# Designing a minibinder for a Streptomyces DUF397 domain-containing protein

Target, a DUF397 domain-containing protein from Streptomyces: MAHSTTDQPELDLSRAEWHSGTRGRGDVEIAFVEGFIAMRHGRRPERPALIFDPGEWRAFVRGAREGDFDLT

Starting binder: MSKEEEELLKEAKEAWKEIAEEEKKKPPKESKRLERAYRKVASFILNMLLGKEEEYPEEFIDAEITDEDWEIFQKLMRKFKKKLKKKLKKKN

Computed backbone of the complex, before any changes:
């Protein structure tokens, strides 16, 4: 059984449907589970997934598109 | 966009600004490595979600997301999530 090991709600990821996109080589995969977004390194599925709630995800995606989160 | 979404985005921008200011205090090589790792992973995700080749930076077209890139990205996202959660708590 695959469980998130972060400080997030416990989710059952064992039946998650992972998406890697058409250009991806499996480097990053995303699954939508119970309204949350799970993100993992596709070549390292044994490592804990990073879990976003819908608000965190929307904020991340919007900010990344607008360049608001550039570190420099 | 709802008032709640507007507040969420505002607090998120503030959280990232704090992270960026903290990273600027570090040696430039460390800051650049972190930014590159973030941009690689974020660009990959945006390309996957939007399906637009034009939004995928040319420098990352053939780039592989390494274990180090992923670890850096995860640490940044955990920090982001922690700061955002704290800011939203203070607003309640």
């Amino acid at each position: 059984m695959a469980h998130s090991t972060t400080d997030q709600p416990e989710l059952d990821l064992s039946r998650a449907e992972w998406h890697s996109g058409t250009r991806g080589r499996g480097d990053v995969e995303i699954a939508f589970v119970e309204g949350f977004i799970a993100m993992r390194h596709g070549r390292r599925p044994e490592r804990p997934a990073l879990i976003f709630d819908p608000g965190e995800w929307r904020a991340f995606v919007r900010g990344a598109r607008e360049g608001d989160f550039d570190l420099t | 966009m709802s008032k709640e979404e507007e507040e969420l985005l505002k607090e998120a921008k503030e959280a990232w600004k704090e992270i960026a200011e903290e990273e600027k205090k570090k040696p430039p090589k460390e800051s650049k490595r972190l930014e590159r790792a973030y941009r690689k992973v974020a660009s990959f995700i945006l390309n996957m979600l939007l399906g637009k080749e034009e939004e995928y930076p040319e420098e990352f077209i053939d780039a592989e997301i390494t274990d180090e890139d992923w670890e850096i990205f995860q640490k940044l996202m955990r920090k982001f999530k922690k700061k955002l959660k704290k800011k939203l708590k203070k607003k309640n």

All structures and binding outcomes described here are computational predictions, not measurements.

## Helix 4 and the loop before it

What happens when the binder's Arg78, in helix 4, is mutated to Lys?

Result: The ranking hardly moves, and the starting design stays. Both side chains lie against the target's Leu50, which suggests that either long, basic residue serves here.

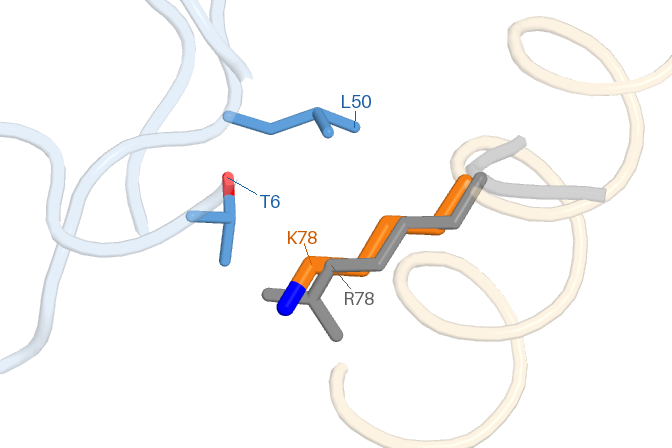
Arg78 to Lys beside the target's Thr6 and Leu50, with the old side chain gray, the new one orange and target residues blue. Here and below, any dashes link polar atoms that lie close in one sampled model; the discussion ignores those that don't recur across predictions.

What about the binder's Thr66 to Ile, in the loop, with Glu71 to Asp in helix 4?

Result: The calculation has no real preference, so neither is kept. Position 66 only grazes the target's His41 and Arg43 either way. Asp71 is shorter than Glu but preserves the salt bridge to the target's Arg47.

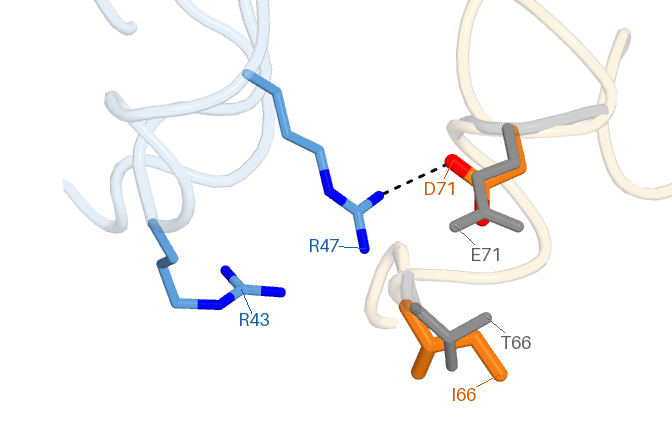
Glu71 to Asp and Thr66 to Ile, with the target's Arg43 and Arg47.

## Helices 1 to 3

How does the binder's Ile45 to Val, in helix 2, fare?

Result: It ranks about level and is not adopted. Ile packs against the target's Met39, Trp57 and Phe60, while the smaller Val retains only Trp57. This hydrophobic patch seems to tolerate a little less bulk.

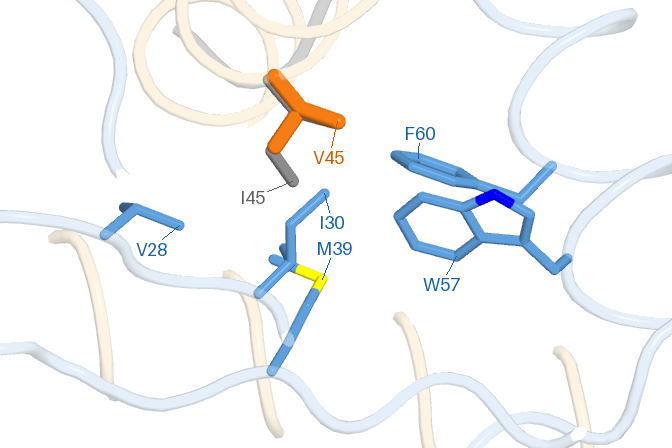
Ile45 to Val among the target's Val28, Ile30, Met39, Trp57 and Phe60.

What follows from the binder's Glu5 to Gln, in helix 1?

Result: The rank is essentially unchanged, and Glu stays. Neutral Gln gives up the salt bridge to the target's Arg58, so that charge pair appears to contribute little.

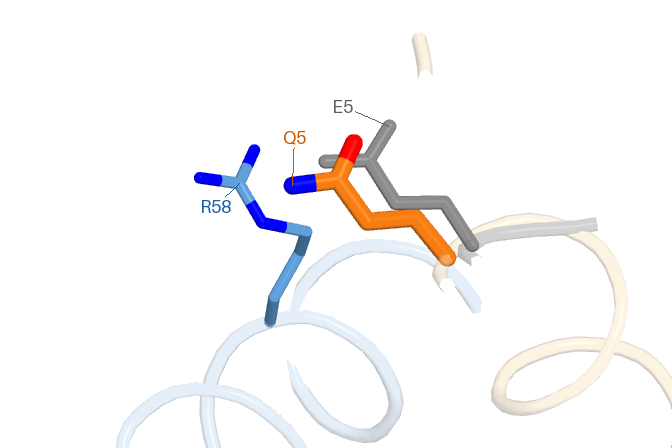
Glu5 to Gln beside the target's Arg58.

And the binder's Leu9 to Ile, in the same helix?

Result: This too is a draw, leaving the starting design in place. The two isomers are similarly hydrophobic, and both rest on the target's Ala59 and Arg62.

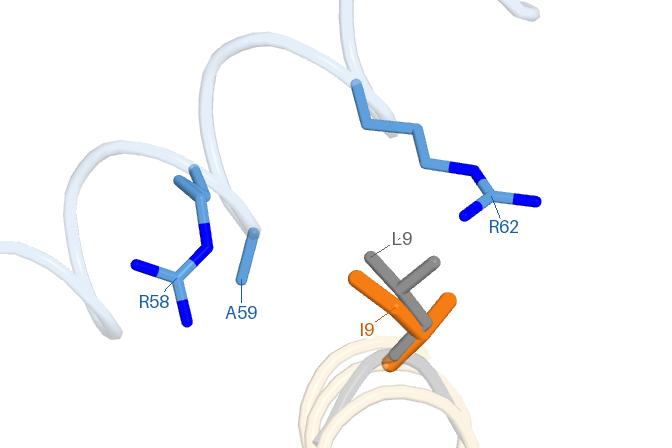
Leu9 to Ile with the target's Arg58, Ala59 and Arg62.

What if the binder takes Leu9 to Phe, Trp16 to Phe and Ala20 to Glu in helix 1, plus Ile45 to Val?

Result: The variant ranks higher and becomes the best design so far. Phe9 extends its packing to the target's Arg58. Phe16 keeps the target's Phe69 but loses Leu71, while Glu20 touches both and hydrogen-bonds to the backbone of Phe69 and Asp70. Val45 now meets the target's Ile30, Trp57 and Phe60. Since Val45 alone was neutral, helix 1 is the likelier source of the gain, though no single mutation can be credited.

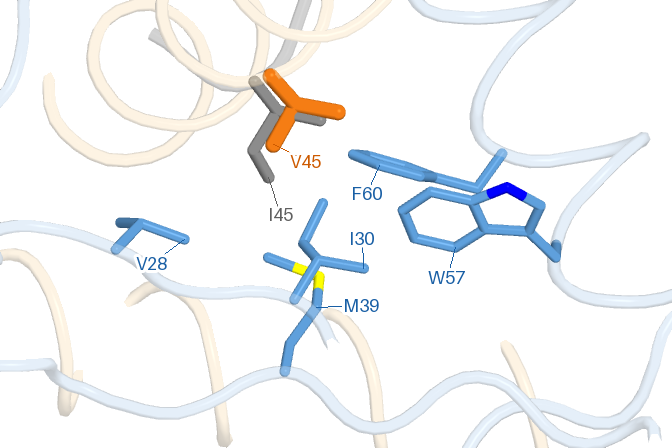
Ile45 to Val, with the target's Val28, Ile30, Met39, Trp57 and Phe60.

How does the binder respond to Pro57 to Leu, in helix 3?

Result: The calculation favors it, and Leu57 is carried forward. Pro had no lasting contact, and Leu only brushes the target's Ala64, too little to explain the gain. Leu may suit the helix better, and elsewhere the binder's Leu8 gains packing on the target's Ala59.

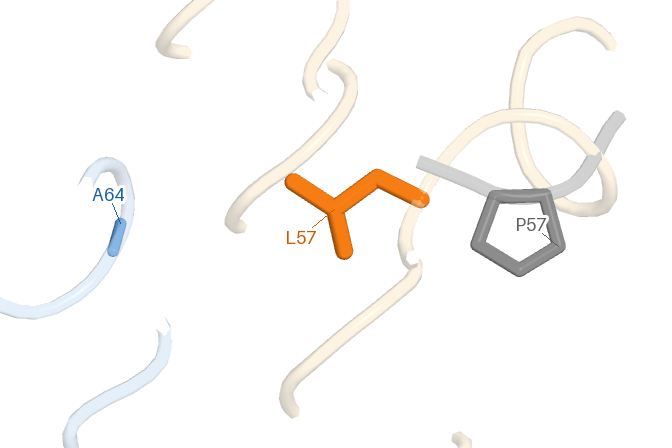
Pro57 to Leu near the target's Ala64.

## Helix 4 and neighboring segments

What does the binder's Phe80 to His, in helix 4, do?

Result: It ranks far lower and is dropped. Phe lightly touches the target's Glu56, Ala59 and Phe60, whereas His makes no steady contact. The binder shifts, and its helix 1 loses contacts with the target's Gly55, Arg58 and Ala59. A nonpolar ring here may help seat the helices.

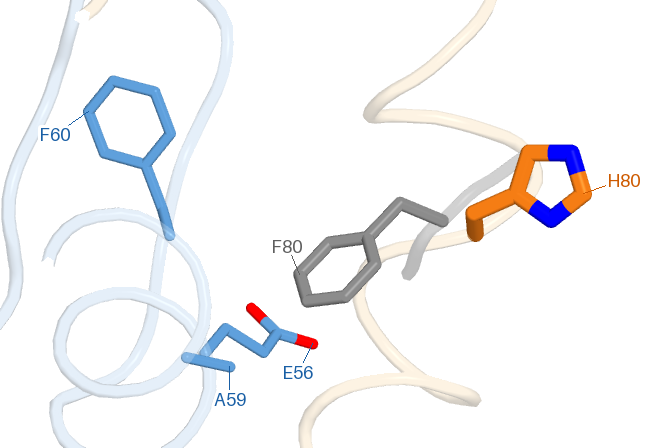
Phe80 to His with the target's Glu56, Ala59 and Phe60.

What about the binder's Glu71 to Arg together with Phe80 to Tyr?

Result: The pair is disfavored and not kept. Tyr80 packs on the target's Phe60 and hydrogen-bonds to the backbone of Glu56 and Phe60. Arg71, however, loses the salt bridge to the target's Arg47 and now carries the same charge as that residue. Either the charge reversal or the added hydroxyl could be responsible.

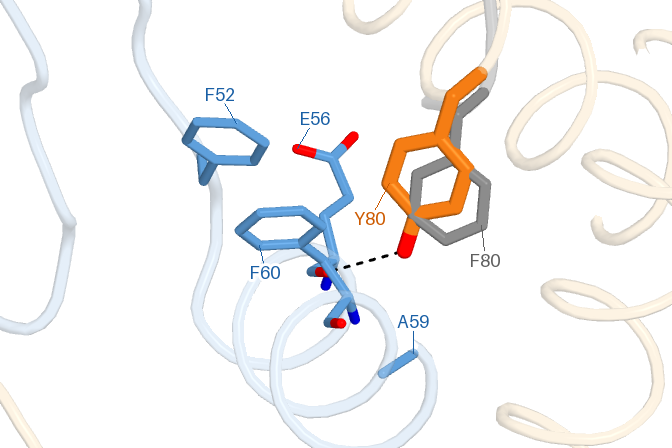
Phe80 to Tyr with the target's Phe52, Glu56, Ala59 and Phe60.

How do the binder's Glu35 to Val, in helix 2, and Trp70 to Glu, in helix 4, fare together?

Result: The calculation strongly disfavors them, and both are discarded. No reliable binding arrangement emerges. Trp70 had covered the target's Val28, Met39, Arg40 and His41, a surface that a smaller, charged Glu probably cannot fill. Glu35 had contacted the target's Leu71, close to the like-charged Asp70, and its replacement may also matter.

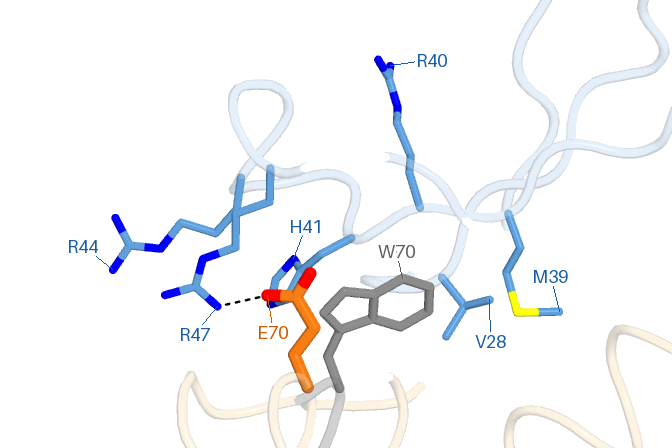
Trp70 to Glu with the target's Val28, Met39, Arg40, His41, Arg44 and Arg47.

What if the binder takes Glu64 to Phe, in the loop, and Glu71 to Tyr?

Result: This variant falls far down the ranking and is set aside. Its placement on the target is uncertain. Glu64 had lain near the target's Arg25, Asp27 and Arg43, and Glu71 had paired with Arg47. Removing both acids plausibly spoils the match to this arginine-rich surface.

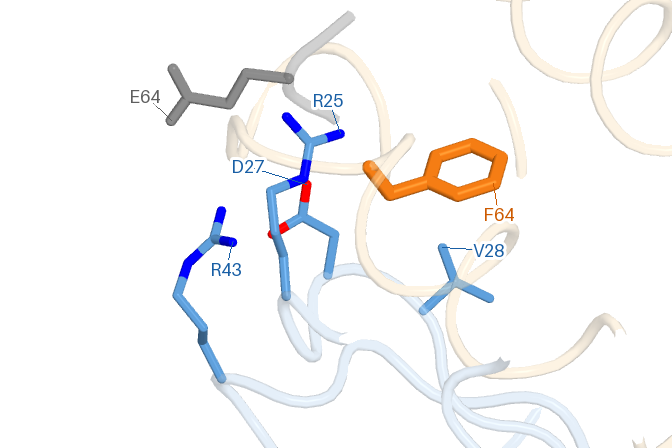
Glu64 to Phe, overlaid on the earlier design's pose, with the target's Arg25, Asp27, Val28 and Arg43.

## Helices 1 and 2 and a connecting loop

What comes of the binder's Tyr38 to Trp, in helix 2, with Asp62 to Phe in the loop?

Result: They rank lower, so neither is retained. Trp38 keeps the target's Phe60 and Phe69, adding Ala64 and a hydrogen bond to the backbone of Asp68. Phe62 trades a backbone hydrogen bond with the target's Arg25 for packing on Arg23. The binder's helix 1 loses contacts, so the local gains may come at the expense of the overall fit.

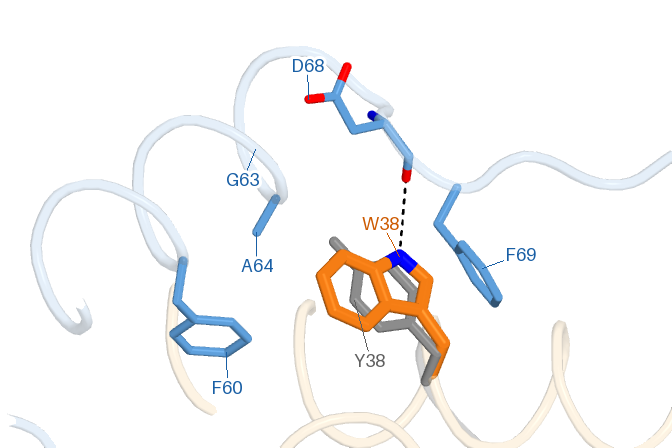
Tyr38 to Trp with the target's Phe60, Gly63, Ala64, Asp68 and Phe69.

What about the binder's Leu50 to Lys, in helix 2?

Result: Lys is disfavored, and Leu stays. Leu packs against the target's Arg65, whose side chain offers a nonpolar stem. Lys instead brings a positive charge close to that arginine, and repulsion is the likely cost.

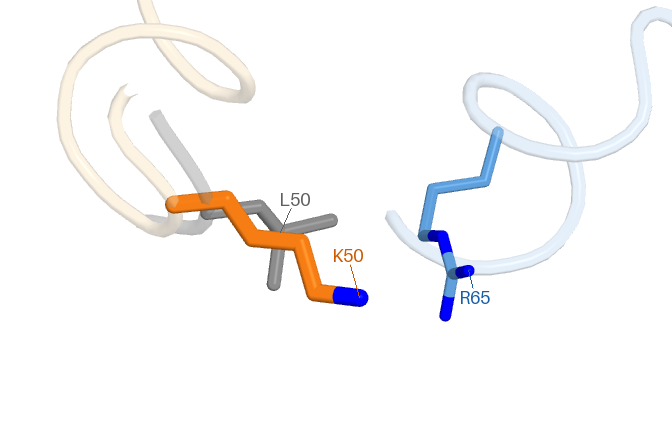
Leu50 to Lys beside the target's Arg65.

How does the binder fare with Phe9 to Leu, in helix 1, and Ser43 to Thr, in helix 2?

Result: It ranks lower, and both mutations are dropped. Leu9 keeps the target's Ala59 and Arg62 but loses Arg58, while Thr43 loses Ser's faint contact with the target's Arg23. This fits a benefit from the broader Phe ring, without isolating it.

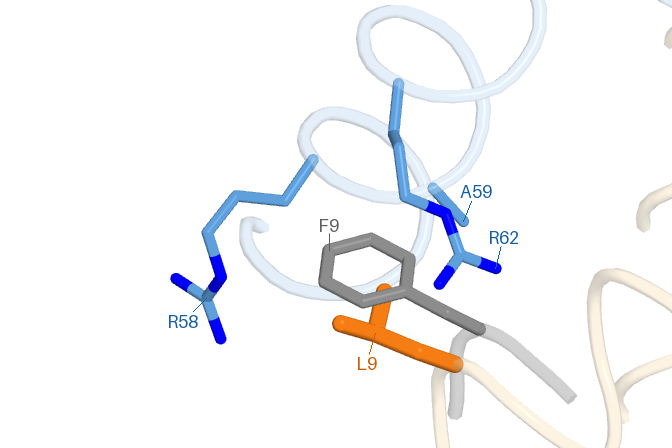
Phe9 to Leu with the target's Arg58, Ala59 and Arg62.

## The target's strands and surrounding surface

What happens with the binder's Ile61 to Gln, in helix 3, and Trp70 to Asp?

Result: The pair is heavily disfavored and is not kept. The calculation cannot place this binder with confidence. Ile61 had a backbone hydrogen bond to the target's Arg23, which Gln could in principle preserve. Suspicion therefore falls more on losing Trp70's broad packing, though that is an inference.

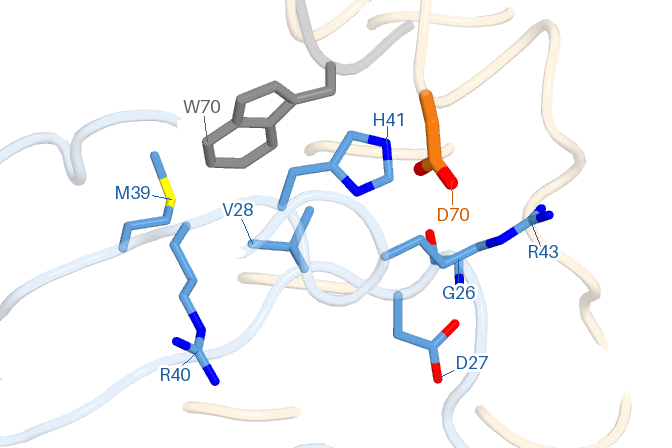
Trp70 to Asp with the target's Asp27, Val28, Met39, Arg40, His41 and Arg43.

What about the binder's Phe44 to Leu, in helix 2, with Ile72 to Leu in helix 4?

Result: The variant ranks higher and is now the best design so far. Leu44 keeps the target's Val28 but releases Ser20, and position 72 makes no steady contact either way. The binder's Met48 gains the target's Val28, and its Glu64 takes over from Asp67 in pairing with the target's Arg43. A smaller residue at 44 may let its neighbors settle, or Leu72 may support its helix.

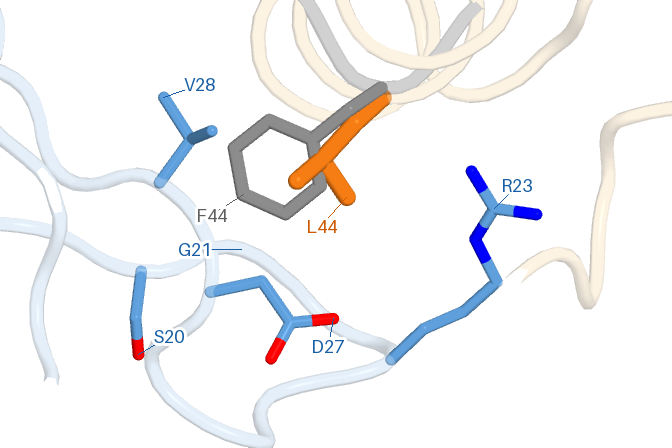
Phe44 to Leu with the target's Ser20, Gly21, Arg23, Asp27 and Val28.

What if the binder combines Glu20 to Ala, Val45 to Phe, the loop mutation Glu54 to Ile, and Trp70 to Tyr?

Result: The combination ranks far lower and is discarded. Ala20 loses nearly all contact with the target's Phe69 to Leu71 stretch, and Ile54 loses the salt bridge to Arg65. Phe45 reaches the target's Ile30, Ile37, Met39 and Phe52 but leaves Trp57. Tyr70 keeps Trp's packing partners and adds hydrogen bonds to their backbone. The new contacts apparently do not offset the losses, and blame cannot be assigned to one mutation.

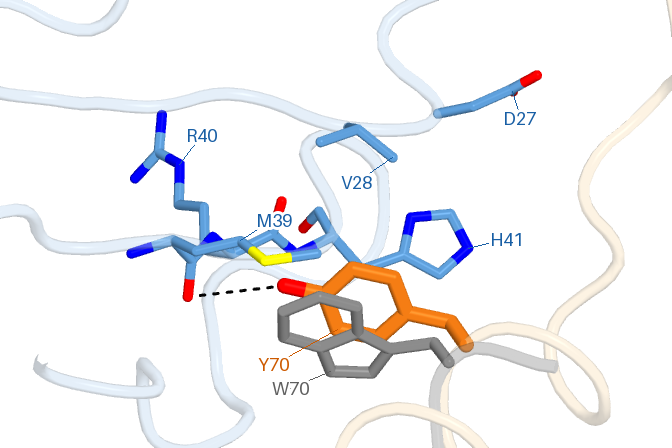
Trp70 to Tyr with the target's Asp27, Val28, Met39, Arg40 and His41.

How do the binder's Phe9 to Ile, Leu46 to Phe, Met77 to Val and Lys81 to Tyr, spread over helices 1, 2 and 4, fare together?

Result: They are strongly disfavored, and none is kept. No dependable complex is predicted. Met77 had packed on the target's Leu50, Phe52 and Phe60, which Val may be too short to reach. Lys81 had hydrogen-bonded to the target's Ile51 backbone, and Leu46 had rested on Ala64 and Arg65, where aromatic replacements could crowd the fit. Ile9 was tolerated earlier in place of Leu, but here replaces Phe.

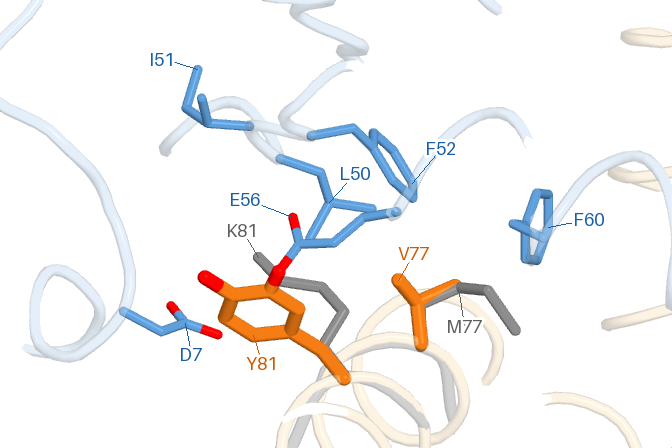
Lys81 to Tyr and Met77 to Val with the target's Leu50, Ile51, Phe52, Glu56 and Phe60.

## What this target wants from a binder

The best design overall carries Leu9 to Phe, Trp16 to Phe, Ala20 to Glu, Phe44 to Leu, Ile45 to Val, Pro57 to Leu and Ile72 to Leu. It ranks far above the start, with a confidently predicted interface.

Final binder: MSKEEEELFKEAKEAFKEIEEEEKKKPPKESKRLERAYRKVASLVLNMLLGKEEEYLEEFIDAEITDEDWELFQKLMRKFKKKLKKKLKKKN

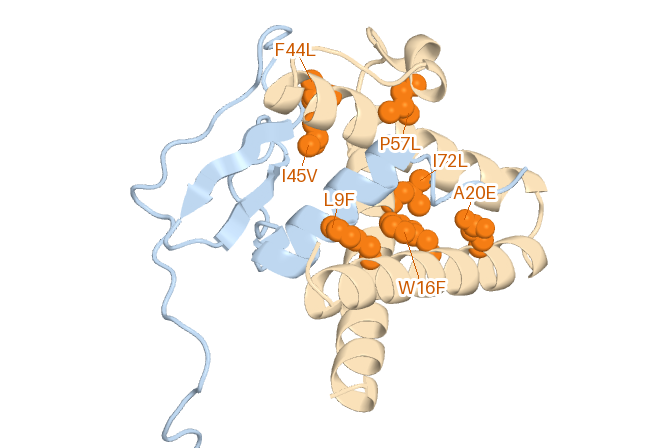
The final complex, with the target pale blue, the binder pale orange and side chains that differ from the start as orange spheres.

The predictions favor a hydrophobic center. Binder Leu44, Val45, Met48 and Leu49 cover the target's Val28, Ile30, Trp57 and Phe60, while binder Phe73 and Met77 meet its Leu50 and Phe60. They also favor Phe at binder position 80, Leu at 50 and Leu over Pro at 57, each supported by a single mutation.

On evidence from combined mutations, the predictions favor Trp70 over the target's strands, Phe9 against its helix, and Phe16 and Glu20 along its loop around Phe69. The preferred design also sets acids at binder positions 54, 64, 67 and 71 against the target's Arg65, Arg43, Arg44 and Arg47, respectively.

The calculations argue against His at binder position 80, a positive charge at 50 and, less directly, an acid at 70 or loss of the acid at 71. Conservative swaps at 5 and 78 make little predicted difference, and extra contacts alone do not ensure a higher rank.